Biochemist: The target is an EthD domain-containing protein from Pedobacter.

Target sequence: MIKFTFLVNKLPHLSTEEFVDYHKNHHAPLFCSIPEVELYVRKYVVNHPIVAEGFPKPLYDALVEISFDSFDDFNSFFNSENYLTKVHPDEPTFFDTSNYVAMATNETIIKAGA

Starting minibinder: MLTEEVLDEIAEALKESKELPLFMLFDIIHKILKENGYDYDKDAKENKKAIAKELKKLYPNDDKFNKFIRIFLKQN

Predicted complex (target, then binder):
């Protein structure tokens, strides 16, 4: 299981609330609307920071996690014409695509969720 | 209108990043245009054509760049 993690910041003109609403209610459904999601994406999770007393201000406005069975499946998804023409063009409308962090990780489940 | 200097910067950055997924190549172009004071959406069709022409000139028989160019020109 390969997990790709993206840390992104909202565009400056959006409020945090506008960004979260757009991400959850427009971009995420758009992402899920292409057939390659059912073929390749095993898990898609968007995380937005909350106020946590005693924690520093978050450096990013969202953490996105996208899981695949293999790196080949990652490449098949993100190089697909549907992703590149239908989903990717929406990304620069709500987050800063010039300044994000991306990493590939191997996920090891130490304690399974409920 | 993209200058020759900006076109050369884009072509070099894409060559250095050729092994990356195609979506990251689009993001690199977006970043370089923004850093040079261009609005990505303004004159996008003309700017994408200029970038595609430069890539075809510099990397004419590269299958990955040929796929990239085809899709890049389809984006709105």

Structural biologist: All structures and outcomes here are computed predictions, and none has been measured experimentally.

Biochemist: How does the binder fare with F23L and K74R?

Structural biologist: It ranks far lower than the starting design, our baseline. F23, on the binder's second helix, nestles against target F6, F78, Y83 and H88, while K74, on its fourth, forms a salt bridge with target E81. The candidate has no reliable placement. Arginine keeps the charge, so I suspect the lost aromatic ring, though neither mutation is isolated.

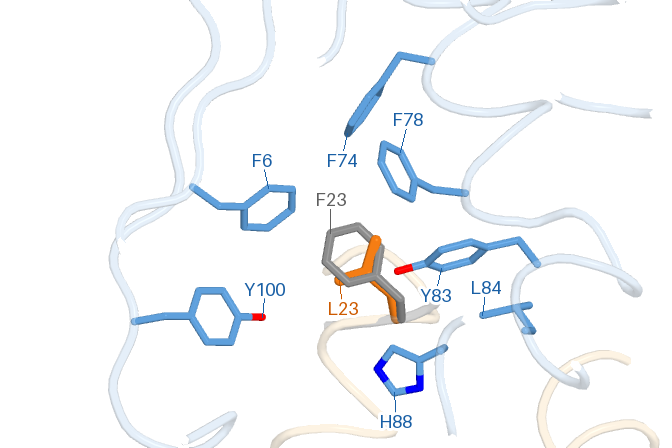
F23L near target F6, F78, Y83 and H88, with the old side chain gray, the new one orange and target residues blue. Each close-up shows one of several predicted models, with close polar atoms joined by dashes; the text counts only contacts that most of the models share.

Biochemist: What about D27S with K34R?

Structural biologist: That pair is predicted to be severely damaging. On the second helix, D27 hydrogen-bonds to target H88 and Y100, whereas K34 only grazes target D96 and S98. The new binding mode is uncertain, but shorter, uncharged serine may be a poor substitute for the carboxylate.

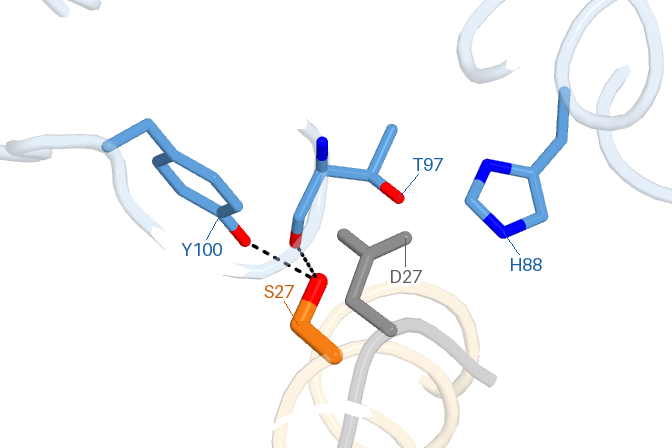
D27S with target H88, T97 and Y100.

Biochemist: And D27Q with R70K?

Structural biologist: Again the candidate ranks far lower, with no dependable pose. Glutamine lengthens and neutralizes the side chain facing target H88 and Y100. Lysine stays positive but might not reproduce the salt bridge from R70, on the fourth helix, to target E81.

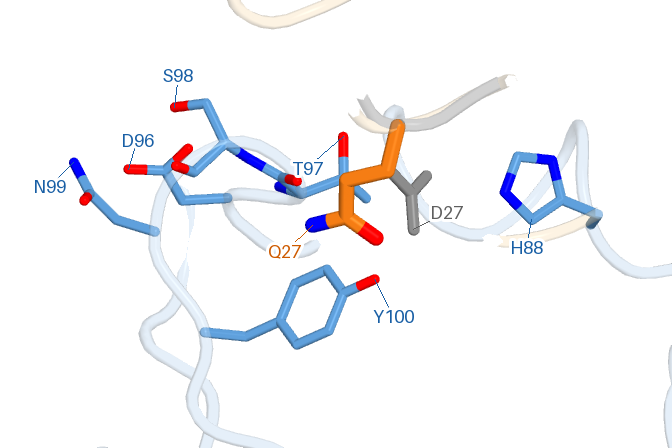
D27Q overlaid on the baseline pose, near target H88, T97 and Y100.

Biochemist: What does P21L do alone?

Structural biologist: The predicted damage is large. P21, in the loop before the second helix, rests against target F74. Leucine is also hydrophobic, yet its placement is unresolved, so proline's compact shape or backbone restraint probably matters.

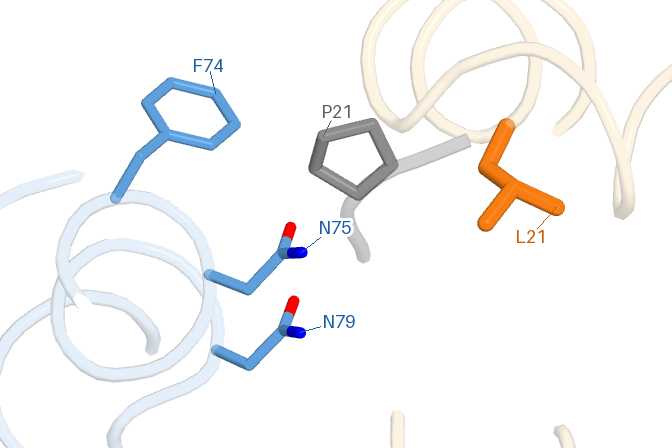
P21L overlaid on the baseline pose, near target F74, N75 and N79.

Biochemist: Suppose we combine L22N and I71L.

Structural biologist: The candidate ranks lower. Binder L22 and I71, on the second and fourth helices, both lean on target L84, and L22 also touches target N79 and hydrogen-bonds to it through the backbone. Adding polarity and changing the branching could spoil this hydrophobic patch, though the new contacts are uncertain.

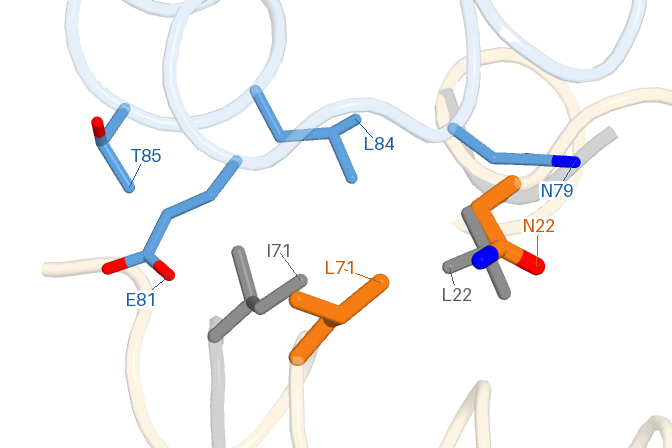
L22N and I71L with target N79, E81, L84 and T85.

Biochemist: How about P21G with L22V?

Structural biologist: These are predicted to be damaging, and no clear pose emerges. Glycine removes the ring that meets target F74 and loosens the backbone, while valine has less reach toward target L84. Either could be responsible.

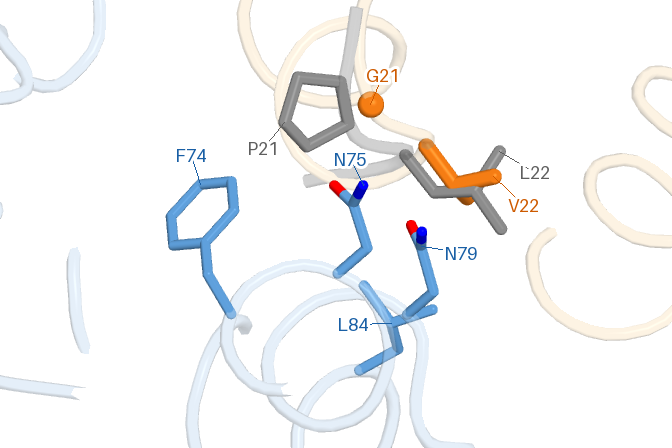
P21G and L22V with target F74, N79 and L84.

Biochemist: Where do F26K and K34L land?

Structural biologist: They rank below the baseline. F26, on the second helix, covers target L84 and H88, a surface that probably suits a ring better than a charge. K34 is peripheral, but without a trustworthy pose I can't separate the two effects.

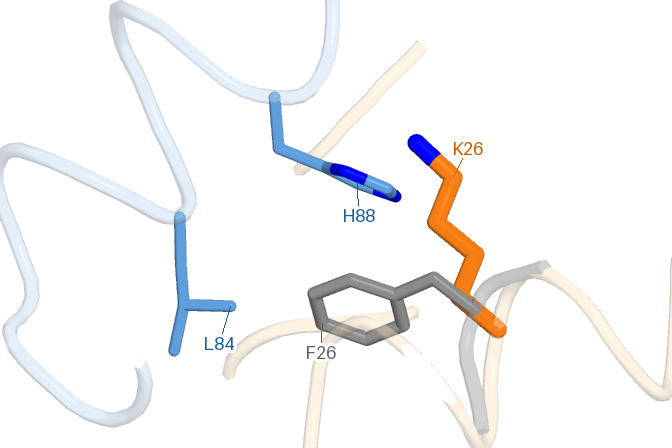
F26K with target L84 and H88.

Biochemist: And P21L together with H30W?

Structural biologist: This ranks much lower, again without a settled placement. H30, on the second helix, only brushes target P92 and T97. Since P21L is heavily damaging alone, we learn little about the tryptophan. The starting design remains the baseline.

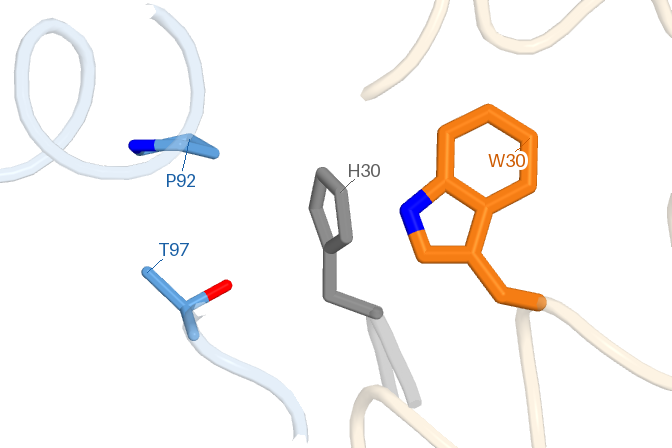
H30W overlaid on the baseline pose, near target P92 and T97.

Biochemist: What happens with Q75R?

Structural biologist: It is predicted to be highly advantageous. Q75, in the binder's terminal loop, hydrogen-bonds to the backbone of target L84. Arginine keeps that bond, adds one to target H88 and lies against target T85 and P89. Its long chain and hydrogen-donating tip seem to let it pack and bond at once. This becomes the baseline.

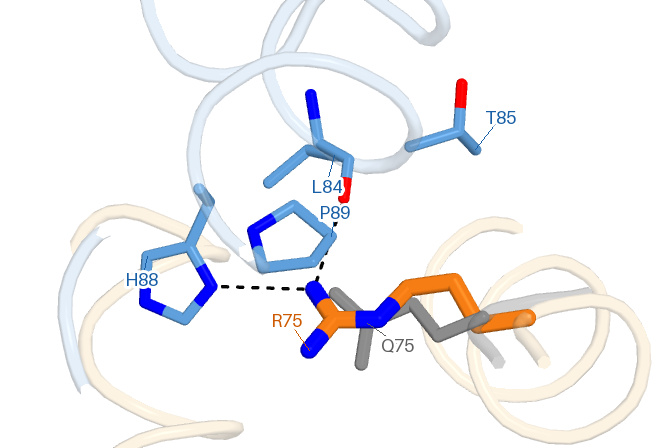
Q75R with target L84, T85, H88 and P89.

Biochemist: What if we add H30R and N66I?

Structural biologist: The candidate ranks higher, and both mutations carry forward. Where histidine only skims target P92, R30 packs against it, perhaps thanks to its reach. Binder M24 also picks up target F4. Position 66, on the fourth helix, has no stable target contact before or after, but I can't exclude an indirect contribution.

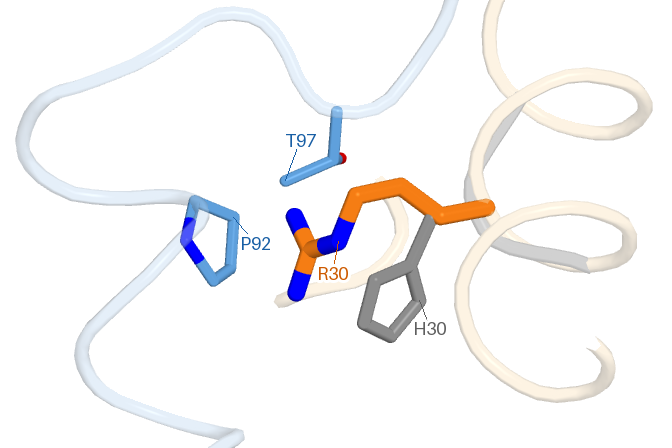
H30R with target P92 and T97.

Biochemist: How do K56R and D63E compare?

Structural biologist: They are predicted to be tolerated, with little change in rank, so the baseline stays. These positions, on the third and fourth helices, make no lasting target contact in either form, and both keep their charge.

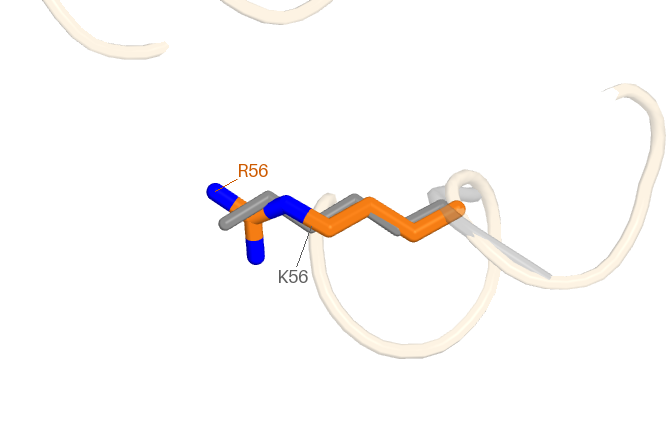
K56R, with no target residue close enough to draw.

Biochemist: And K31R?

Structural biologist: It ranks about level and isn't kept. K31, on the second helix, touches target S98 and hydrogen-bonds to its backbone. Arginine retains only the packing, and binder M24 loses target F4, suggesting that neither lost interaction is decisive.

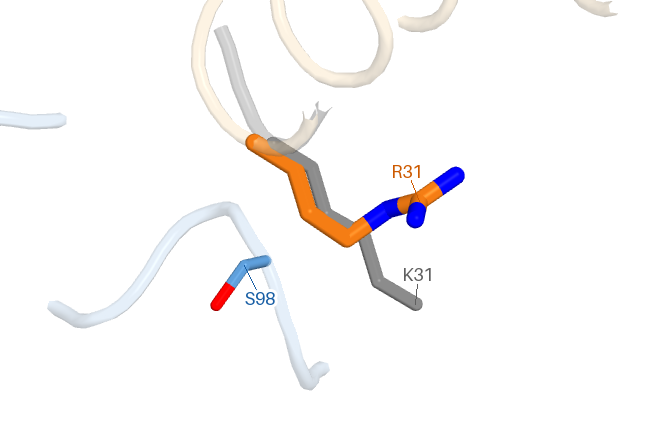
K31R with target S98.

Biochemist: What does E12D do?

Structural biologist: The rank is essentially unchanged, and so is the baseline. Neither acid steadily engages the target from this spot on the first helix, which may be why shortening it matters little.

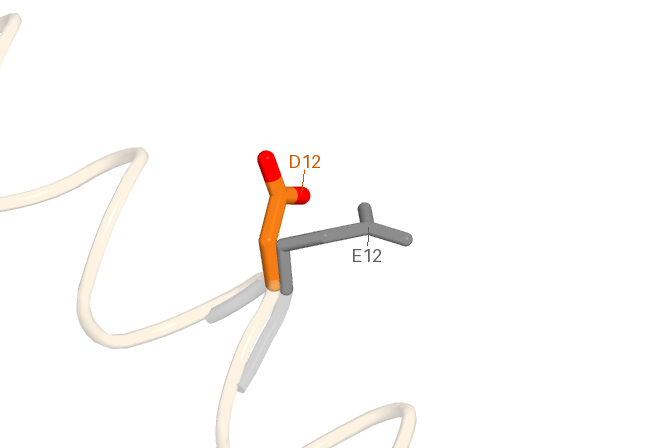
E12D, with no target residue close enough to draw.

Biochemist: What about E4Q with K67Y?

Structural biologist: Together they are predicted to be advantageous and join the baseline. K67, on the fourth helix, hydrogen-bonds to the backbone of target N79, while tyrosine bonds to the backbones of both N79 and E81. Binder I71 and R75 settle against target T85, although M24 loses target F4. Position 4, on the first helix, has no steady contact either way, making tyrosine the likelier, though unproven, contributor.

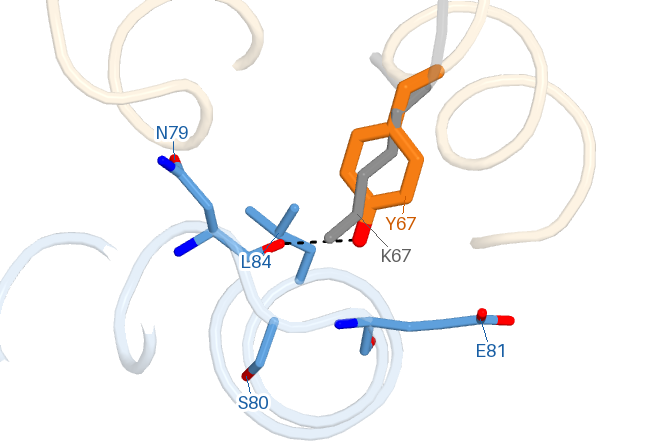
K67Y with target N79, S80, E81 and L84.

Biochemist: How does D27S fare alongside R75I?

Structural biologist: That candidate ranks far lower. S27 still hydrogen-bonds to target Y100 and gains a bond to the target's T97 backbone, but loses H88. I75 touches target T85 and P89, yet its side chain cannot make arginine's bonds to target L84 and H88. Binder F23 also loses its backbone bond to H88, and binder L22 its packing on target N79. Binder R30's new contact with target S98 apparently doesn't compensate.

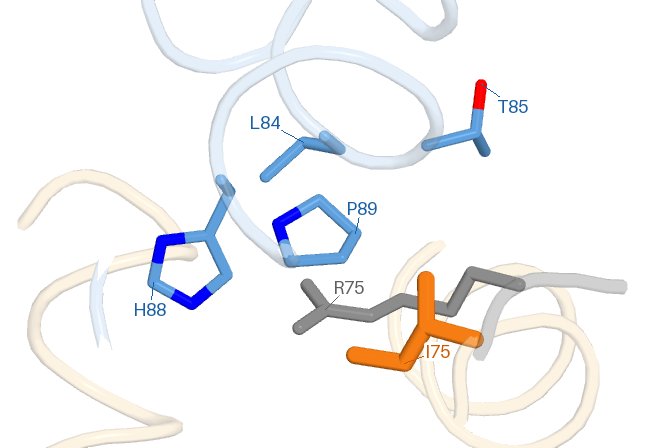
R75I with target L84, T85, H88 and P89.

Biochemist: And D27S with R75L?

Structural biologist: Predicted damage is again severe. Serine behaves the same way, and leucine keeps only the contact with target T85. Once more, binder positions 23, 27 and 75 lose their hydrogen bonds to target H88. That network looks important, though I can't divide the blame between the mutations.

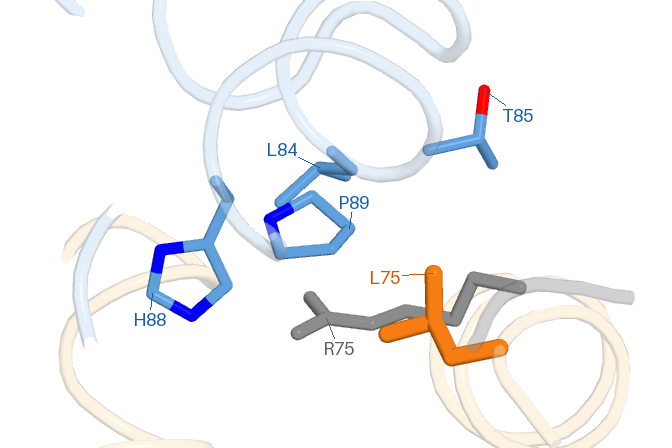
R75L with target L84, T85, H88 and P89.

Biochemist: Which design comes out best overall?

Structural biologist: The one carrying E4Q, H30R, N66I, K67Y and Q75R. It ranks far higher than the start, and its interface is confidently predicted.

Final sequence: MLTQEVLDEIAEALKESKELPLFMLFDIIRKILKENGYDYDKDAKENKKAIAKELKKLYPNDDKFIYFIRIFLKRN

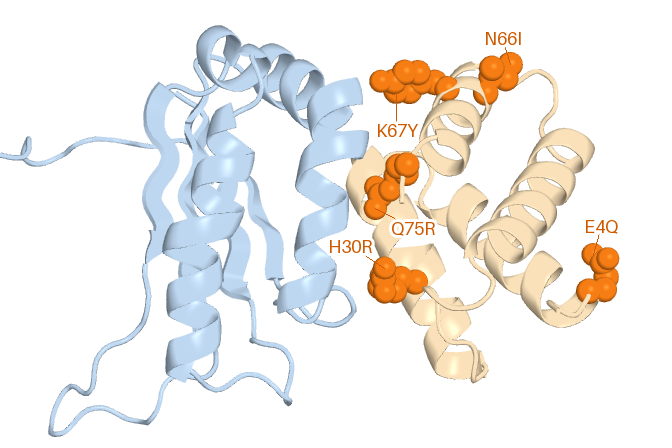
The final complex, with the target pale blue, the binder pale orange and side chains that differ from the start as orange spheres.

Biochemist: What does this target want from a binder?

Structural biologist: The predictions favor a hydrophobic center ringed by hydrogen bonds. Binder P21 meets target F74, aromatic F23 fits among target F4, F6, F78, Y83 and H88, and binder L22, F26 and I71 cover target L84. Short, acidic D27 bonds to target H88 and Y100, while long, hydrogen-donating R75 bonds to H88 and the L84 backbone. At the edges, the favored binder has positive R70 and K74 beside target E81, Y67 bonding to the target backbone, and R30 against target P92.

Avoid leucine at binder position 21. Paired mutations also argue against shrinking the central hydrophobic residues or making them polar, replacing D27 with a neutral residue, or putting a purely hydrophobic side chain at position 75.